A minibinder against primosomal replication protein N

The starting design was a 77-residue helical minibinder that laid its first two helices across strands and loops of primosomal replication protein N from Gammaproteobacteria. All structures and binding outcomes here were predicted, with no laboratory measurement behind them.

Target sequence: MDNRLLIAGIVARRPETRTSPAGIPITRFTLRHQSQRPEAGLNRRVECSLQVVVCGHELGRAIKGLQEGEAVRVAGFLSRADHRNSEATLALHAERIERLQPQVAVDEQMTGD

Starting binder sequence: SLSAEAKEIIRLYLFAAEHMVSRIESSKDGKPSPSQIKAMKRERSQLRALLKQKGVSKETKRKLRRYVKIYSRLLAQ

In silico complex, binder last:
Amino acid sequence: MDNRLLIAGIVARRPETRTSPAGIPITRFTLRHQSQRPEAGLNRRVECSLQVVVCGHELGRAIKGLQEGEAVRVAGFLSRADHRNSEATLALHAERIERLQPQVAVDEQMTGD
Amino acid sequence: SLSAEAKEIIRLYLFAAEHMVSRIESSKDGKPSPSQIKAMKRERSQLRALLKQKGVSKETKRKLRRYVKIYSRLLAQ
């Protein structure tokens, strides 16, 4: 049964990491997304915030040192964020995280590239 | 010229700068926290590097320069 989301955004606040009783690291952060999308003949500004949950040693190492303001692309599945709080509703459980680095101009002599 | 992905990444870093300034300005004392200071120093370097990138529009460069100035002011206090 399909449940897959791919979304890019920024880390809105400092991520928080805890360790489960089984010794598994769990990091949580808010991803803030902004884009523009065609919809019903209009170009609409889209903004949303989504909690990201990162479980496990491999993914935990990949996001070590992740800070507020970093740009990321996250792939994973949606689940309820809090069992008791239906208003806070969804979290994205990460299966892949890509940290997006800005490109740097090498020199003023970039003609012909 | 810049790829579509490069343009999107620049836009995300401008969005990150806008977000950081808003977070600091809405705080109780208007000053960055220790963790925000660390992030801002890294981000300012990234914004400066983007100013050197070929194919960046005049409007985008103006925004990058503005945020570098704002970051420098906030970090100096």

On binder helix 1, L12, Y13, F15 and A16 covered a patch around target G9, I10 and A71, with H19 and R23 reaching toward target A12, R13 and E68. Helix 2 ran from target Q67 to the loop around P102. Each round edited the best binder so far, called the parent, and was compared with it.

Round 1 made the edit Q46->D, which was computed to be strongly unfavorable. Both side chains lay against target P102 from helix 2, but binder Y13 lost its contact with target A71, and R42 and Q53 also lost some packing. A short, charged side chain probably suited the nonpolar proline ring poorly.

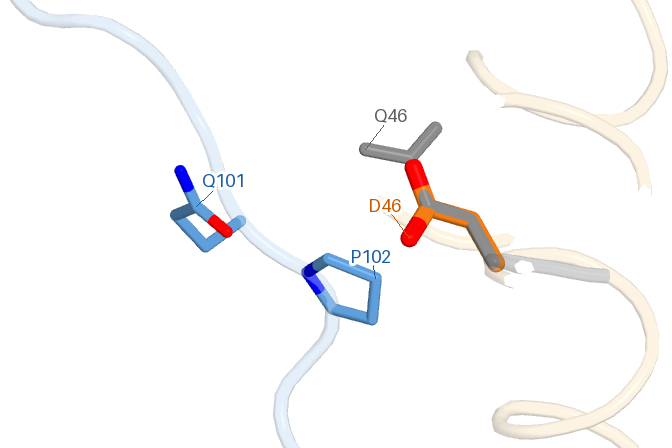
Q46->D beside target Q101 and P102, with the old side chain in gray, the new one in orange and target residues in blue. Dashes in these pictures mark polar contacts in a single prediction; the text goes by what most predictions agree on, which may be fewer bonds.

Round 2 combined L12->F and E18->D on helix 1, giving a much poorer predicted binder. L12 had rested on target G9 and A71, while E18 had no regular partner. The variant could not be placed reliably on the target. A rigid ring may have been too bulky there, or aspartate may have weakened the helix.

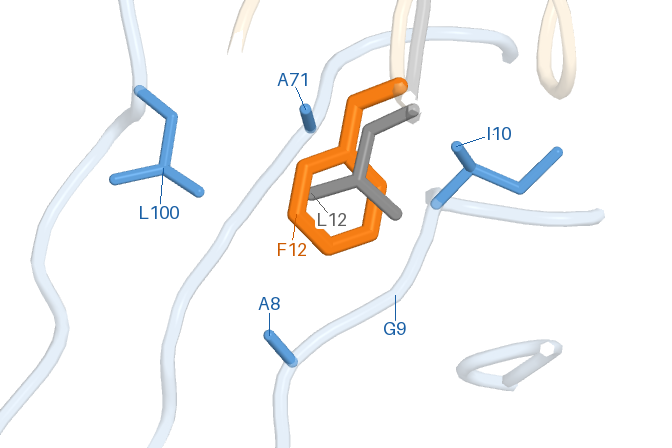
L12->F with target A8, G9, I10, A71 and L100.

With R23->L in round 3, the design was far less likely to bind, by the model. At the far end of the helix 1 interface, the arginine had formed a salt bridge with target E68 and leaned on target R13 despite their like charges. Leucine kept neither contact, and nearby binder H19 lost its hold on target A12. The long, positive side chain seemed to anchor this end of the helix.

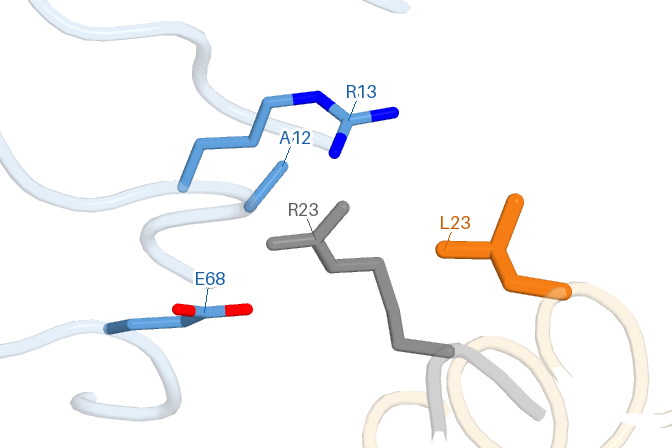
R23->L with target A12, R13 and E68.

Q53->V, in round 4, was computed to be about neutral. From the loop after helix 2, the glutamine had hydrogen-bonded to target Q103 and the backbone of target V104. Valine touched target V106 instead, and binder S3, A6 and I9 found new partners along the same tail. These contacts appeared interchangeable, and the parent was kept.

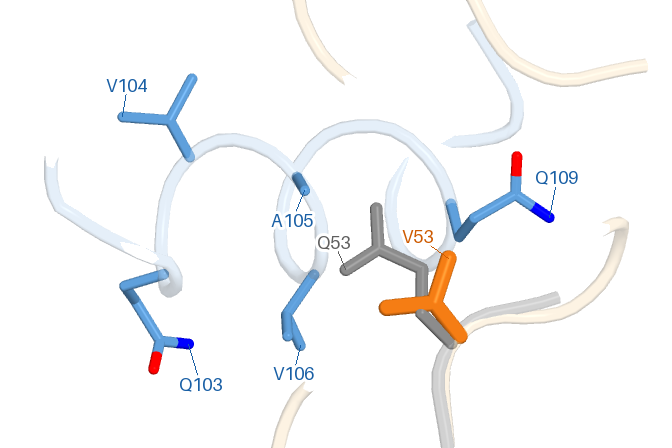
Q53->V with target Q103, V104, A105, V106 and Q109.

Round 5 paired F15->I with L50->K, and the result was a far poorer predicted binder. F15 had spread over target I10, R32 and Q34, and L50 had covered target P102. No trustworthy pose emerged. Either losing the broad ring or putting a charge beside the proline could have been responsible.

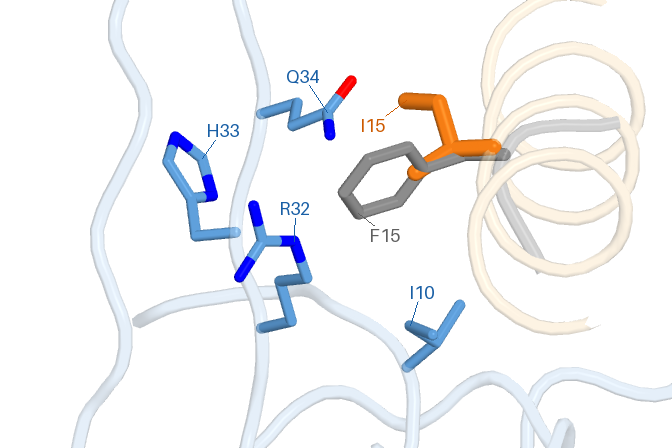
F15->I with target I10, R32, H33 and Q34.

In round 6, L12->M and Y13->F together were computed to be unfavorable. Methionine kept the contacts with target G9 and A71 and added A8 and L100. Phenylalanine stayed on target A71 and P102 but lacked the hydroxyl that had bonded to the backbone of target L100. That lost bond was a plausible cost, though the edits were not tested apart.

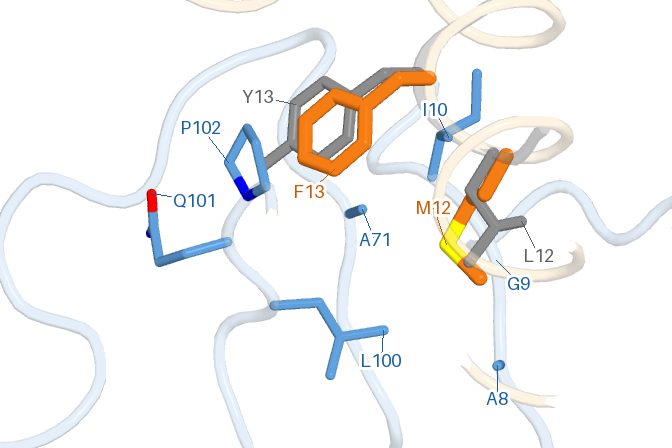
L12->M and Y13->F with target A8, G9, I10, A71, L100, Q101 and P102.

Round 7 tried E5->L, which left the design much less likely to bind, by the model. The glutamate, early in helix 1, had sat near the like charge of target E98. Leucine only grazed target R73, which formed a salt bridge with binder E8. The contacts did not explain so large a loss, although a nonpolar group may have been ill suited to this charged edge.

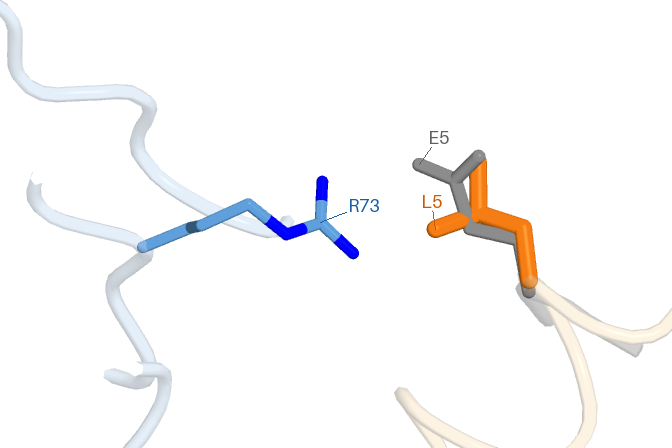
E5->L beside target R73.

The edits of round 8, F15->N and L50->Q, were computed to be highly unfavorable. Polar amides replaced the ring over target I10 and the leucine on target P102, and the complex again had no dependable pose. Together with round 5, this suggested that at least one of these hydrophobic side chains was important.

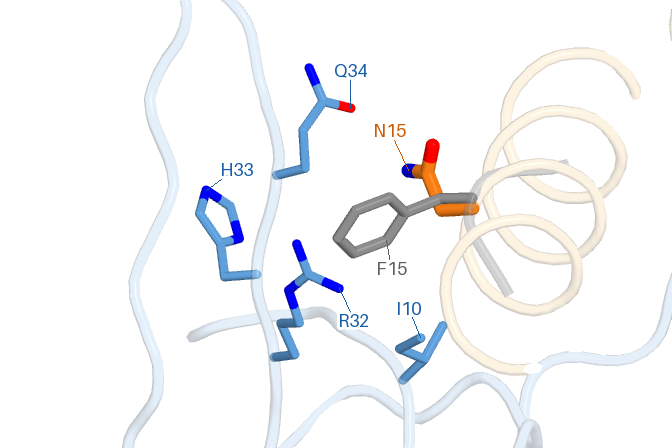
F15->N on the parent's pose, with target I10, R32, H33 and Q34.

A16->P in round 9 produced a much poorer predicted binder. The alanine had fitted against target I10 and G69 in the middle of helix 1, and the variant had no convincing placement. Proline cannot donate a helical backbone hydrogen bond, so it probably distorted the main binding helix.

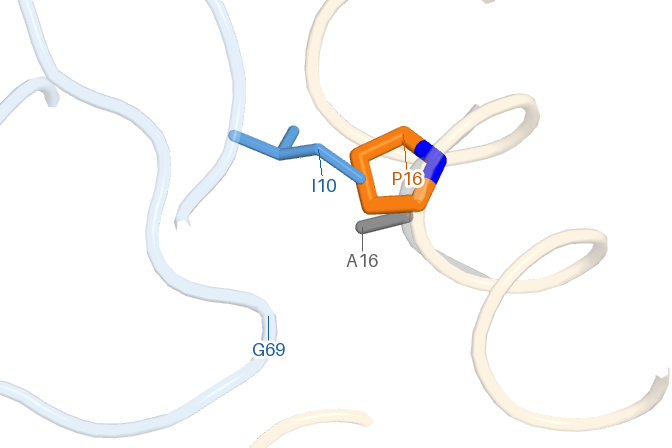
A16->P on the parent's pose, with target I10 and G69.

After S3->Q in round 10, the design was less likely to bind, by the model. The serine, just ahead of helix 1, had only brushed target Q103, whereas glutamine reached target E108. Elsewhere, binder R11 lost its hydrogen bond to the backbone of target Q34. These scattered shifts gave no clear reason for the decline.

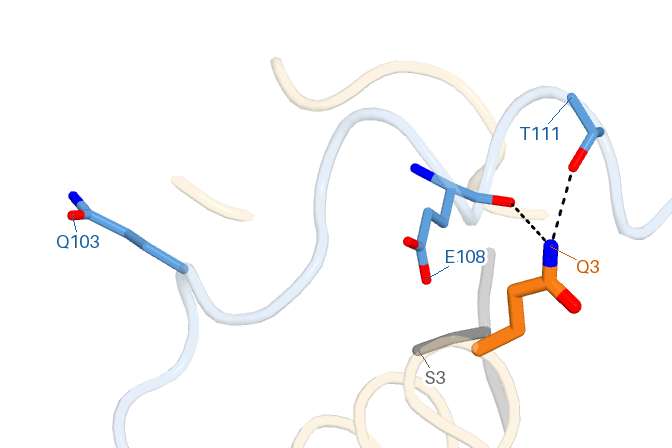
S3->Q with target Q103, E108 and T111.

Round 11 brought I9->Y and E43->L, a pair computed to make little difference. On helix 1, tyrosine met target L100 and Q101 where isoleucine had met P102. On helix 2, leucine gave up the glutamate's contact with target G69. Binder R42 traded a hydrogen bond to target Q67 for a salt bridge with target E70. Gains and losses may have cancelled, and the starting design remained the parent.

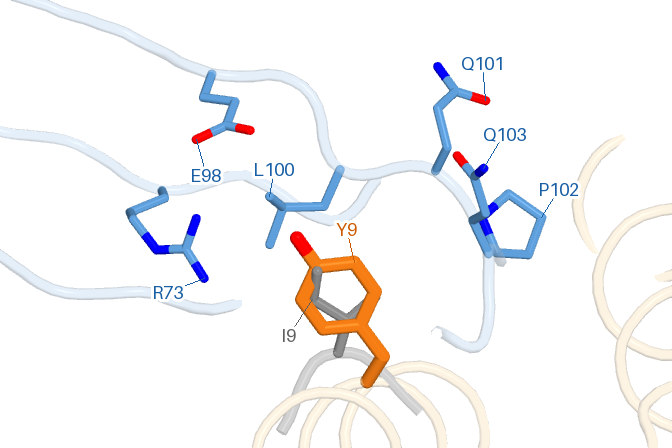
I9->Y with target R73, E98, L100, Q101, P102 and Q103.

Round 12 made the edit Q46->M and yielded a far better predicted binder. Methionine lay on target P102, as glutamine had, and binder I9 gained a contact with target Q101. The contacts changed little, so the likely explanation was chemical: a flexible, nonpolar side chain could cover the proline without burying a polar group. That also fitted the result with aspartate. This variant became the parent.

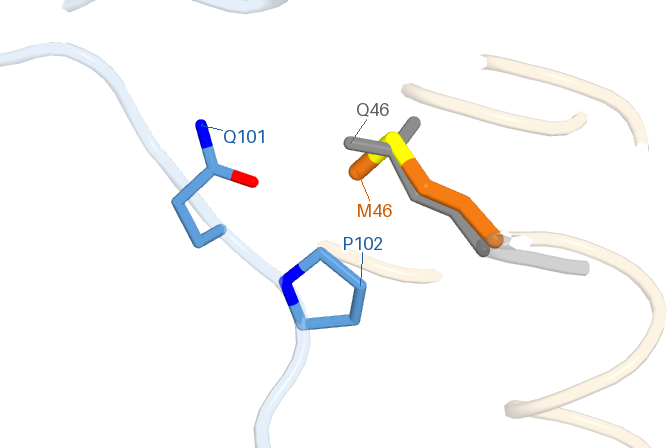
Q46->M beside target Q101 and P102.

M20->L and R42->K, in round 13, were together computed to be favorable. Leucine on helix 1 kept the contact with target E68 and added G69. Lysine on helix 2 lost the salt bridge that arginine had made with target E70 in the parent, and sat near the like charge of target R99. A closer fit by leucine may have outweighed this, but neither edit was isolated. Both were carried forward.

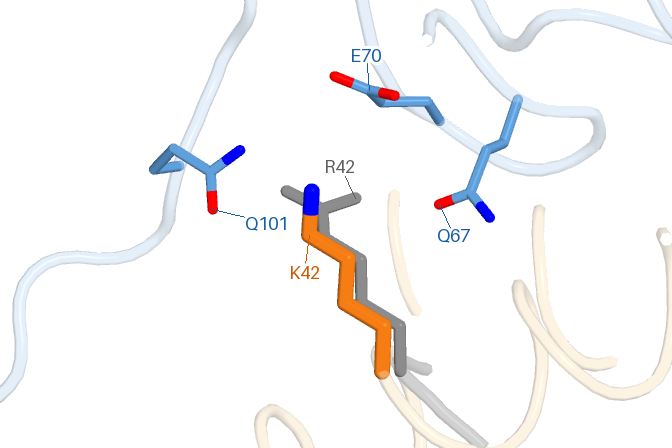
R42->K with target Q67, E70 and Q101.

Round 14 joined A16->G with E43->V, making the design more likely to bind, by the model. Glycine only skimmed target I10 and G69, where alanine had packed, and valine took over the glutamate's contact with target G69. Binder S35, A39 and K42 gained contacts with target R14, E68 and E70, respectively, while binder I9 and Y13 left target P102. Smaller side chains may have let helix 2 settle closer, and removing a negative charge near target E68 and E70 may have helped. The pair passed into the new parent.

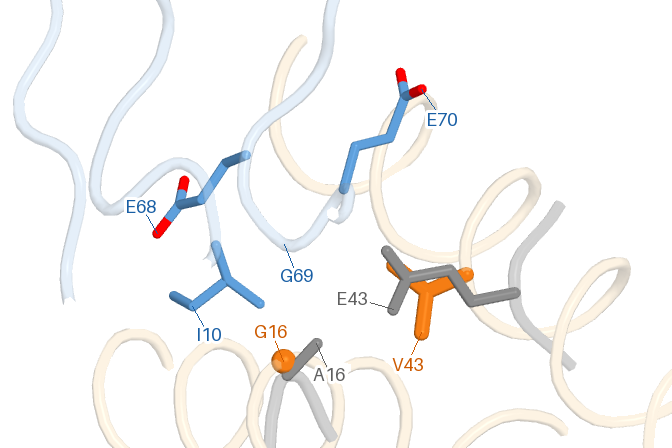
E43->V and A16->G with target I10, E68, G69 and E70.

In round 15, F15->Y with L20->R gave a poorer predicted binder. Tyrosine hydrogen-bonded to target R32 but no longer covered target I10 or H33. Arginine added a salt bridge and a backbone hydrogen bond with target E68. Meanwhile, binder H19 lost its contact with target I10 and its bond to the backbone of target A12. The new polar bonds apparently did not repay the disturbed fit, and both edits were dropped.

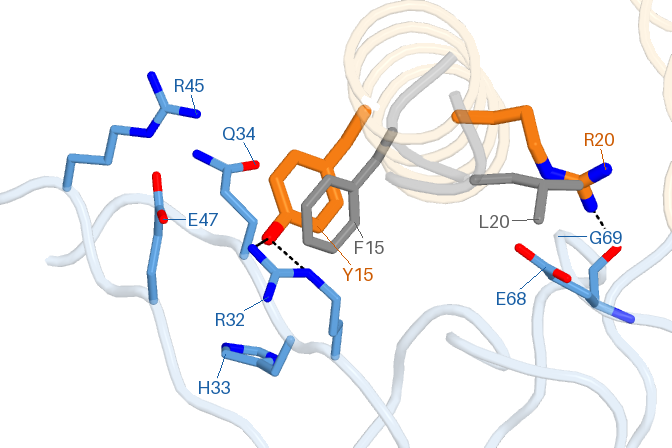
F15->Y and L20->R with target R32, H33, Q34, R45, E47, E68 and G69.

A6->G, in round 16, was computed to be roughly neutral and was not kept. The alanine, early in helix 1, had only just reached target Q103, and glycine had no lasting contact. The methyl group seemed to contribute little.

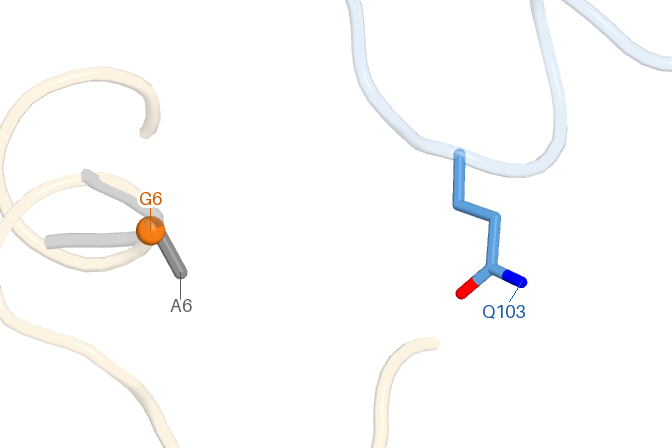
A6->G near target Q103.

Round 17 applied S3->Q to the current parent, and the design was about as likely to bind, by the model. Glutamine lost the serine's faint touch on target Q103 and found no regular partner. The penalty of round 10 did not recur, suggesting that it depended on the rest of the design. The parent was unchanged.

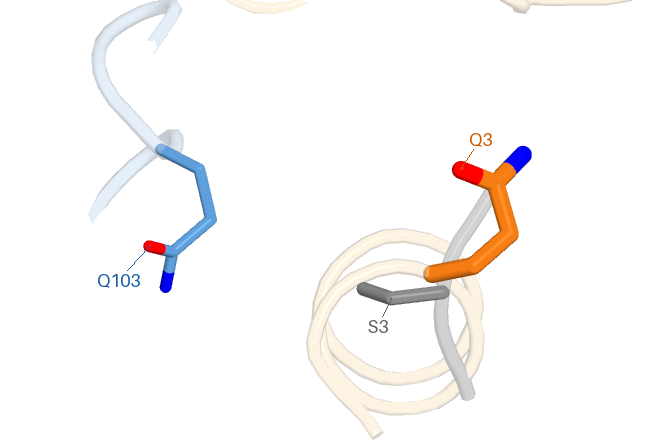
S3->Q near target Q103.

With S3->R in round 18, the variant was a similar predicted binder to its parent. Arginine also gave up the light contact with target Q103 without gaining another, probably remaining in solvent. It was not carried forward.

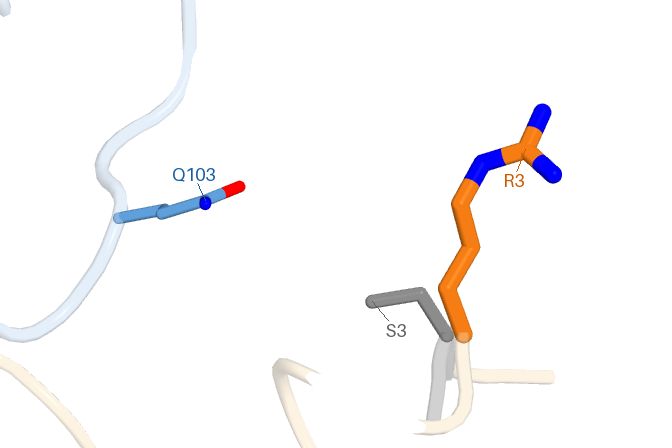
S3->R near target Q103.

The best design was the parent from round 14, carrying A16->G, M20->L, R42->K, E43->V and Q46->M. It was a far better predicted binder than the start, with a confidently modelled interface. In that model, binder E5 formed a salt bridge with target R73, and binder K42 formed one with target E70.

Final binder sequence: SLSAEAKEIIRLYLFGAEHLVSRIESSKDGKPSPSQIKAMKKVRSMLRALLKQKGVSKETKRKLRRYVKIYSRLLAQ

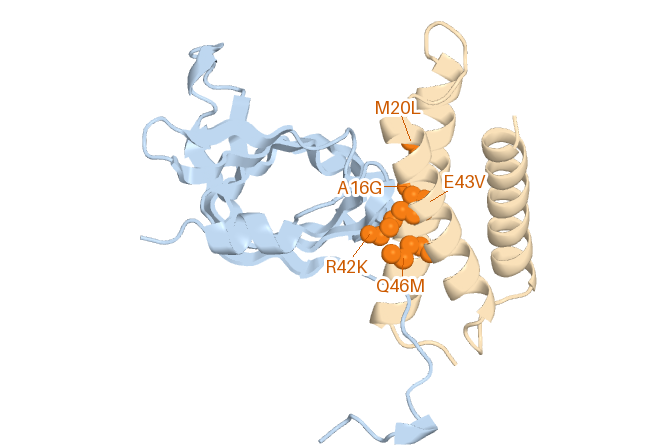
The final complex, with the target in pale blue, the binder in pale orange and side chains that differ from the start as orange spheres.

Overall, the predictions favored nonpolar cover for target P102, most clearly methionine at binder position 46, with L50 alongside. On helix 1, they favored keeping L12 and F15 over target G9, I10 and A71, and Y13 bonded to the target backbone, although these positions were only edited in pairs. Binder H19, never edited, bonded to target A12 and R32. At the edges, the model preferred a negative side chain at binder position 5, near target R73, and a long, positive one at 23, for target E68. Facing target E68 to E70, it favored G16 with V43 and L20 with K42, each as a pair. Binder positions 3, 6 and 53 offered no predicted gain. The changes to avoid were aspartate at 46, proline at 16, leucine at 5 or 23 and, less certainly, polar contacts gained at the expense of packing around target I10.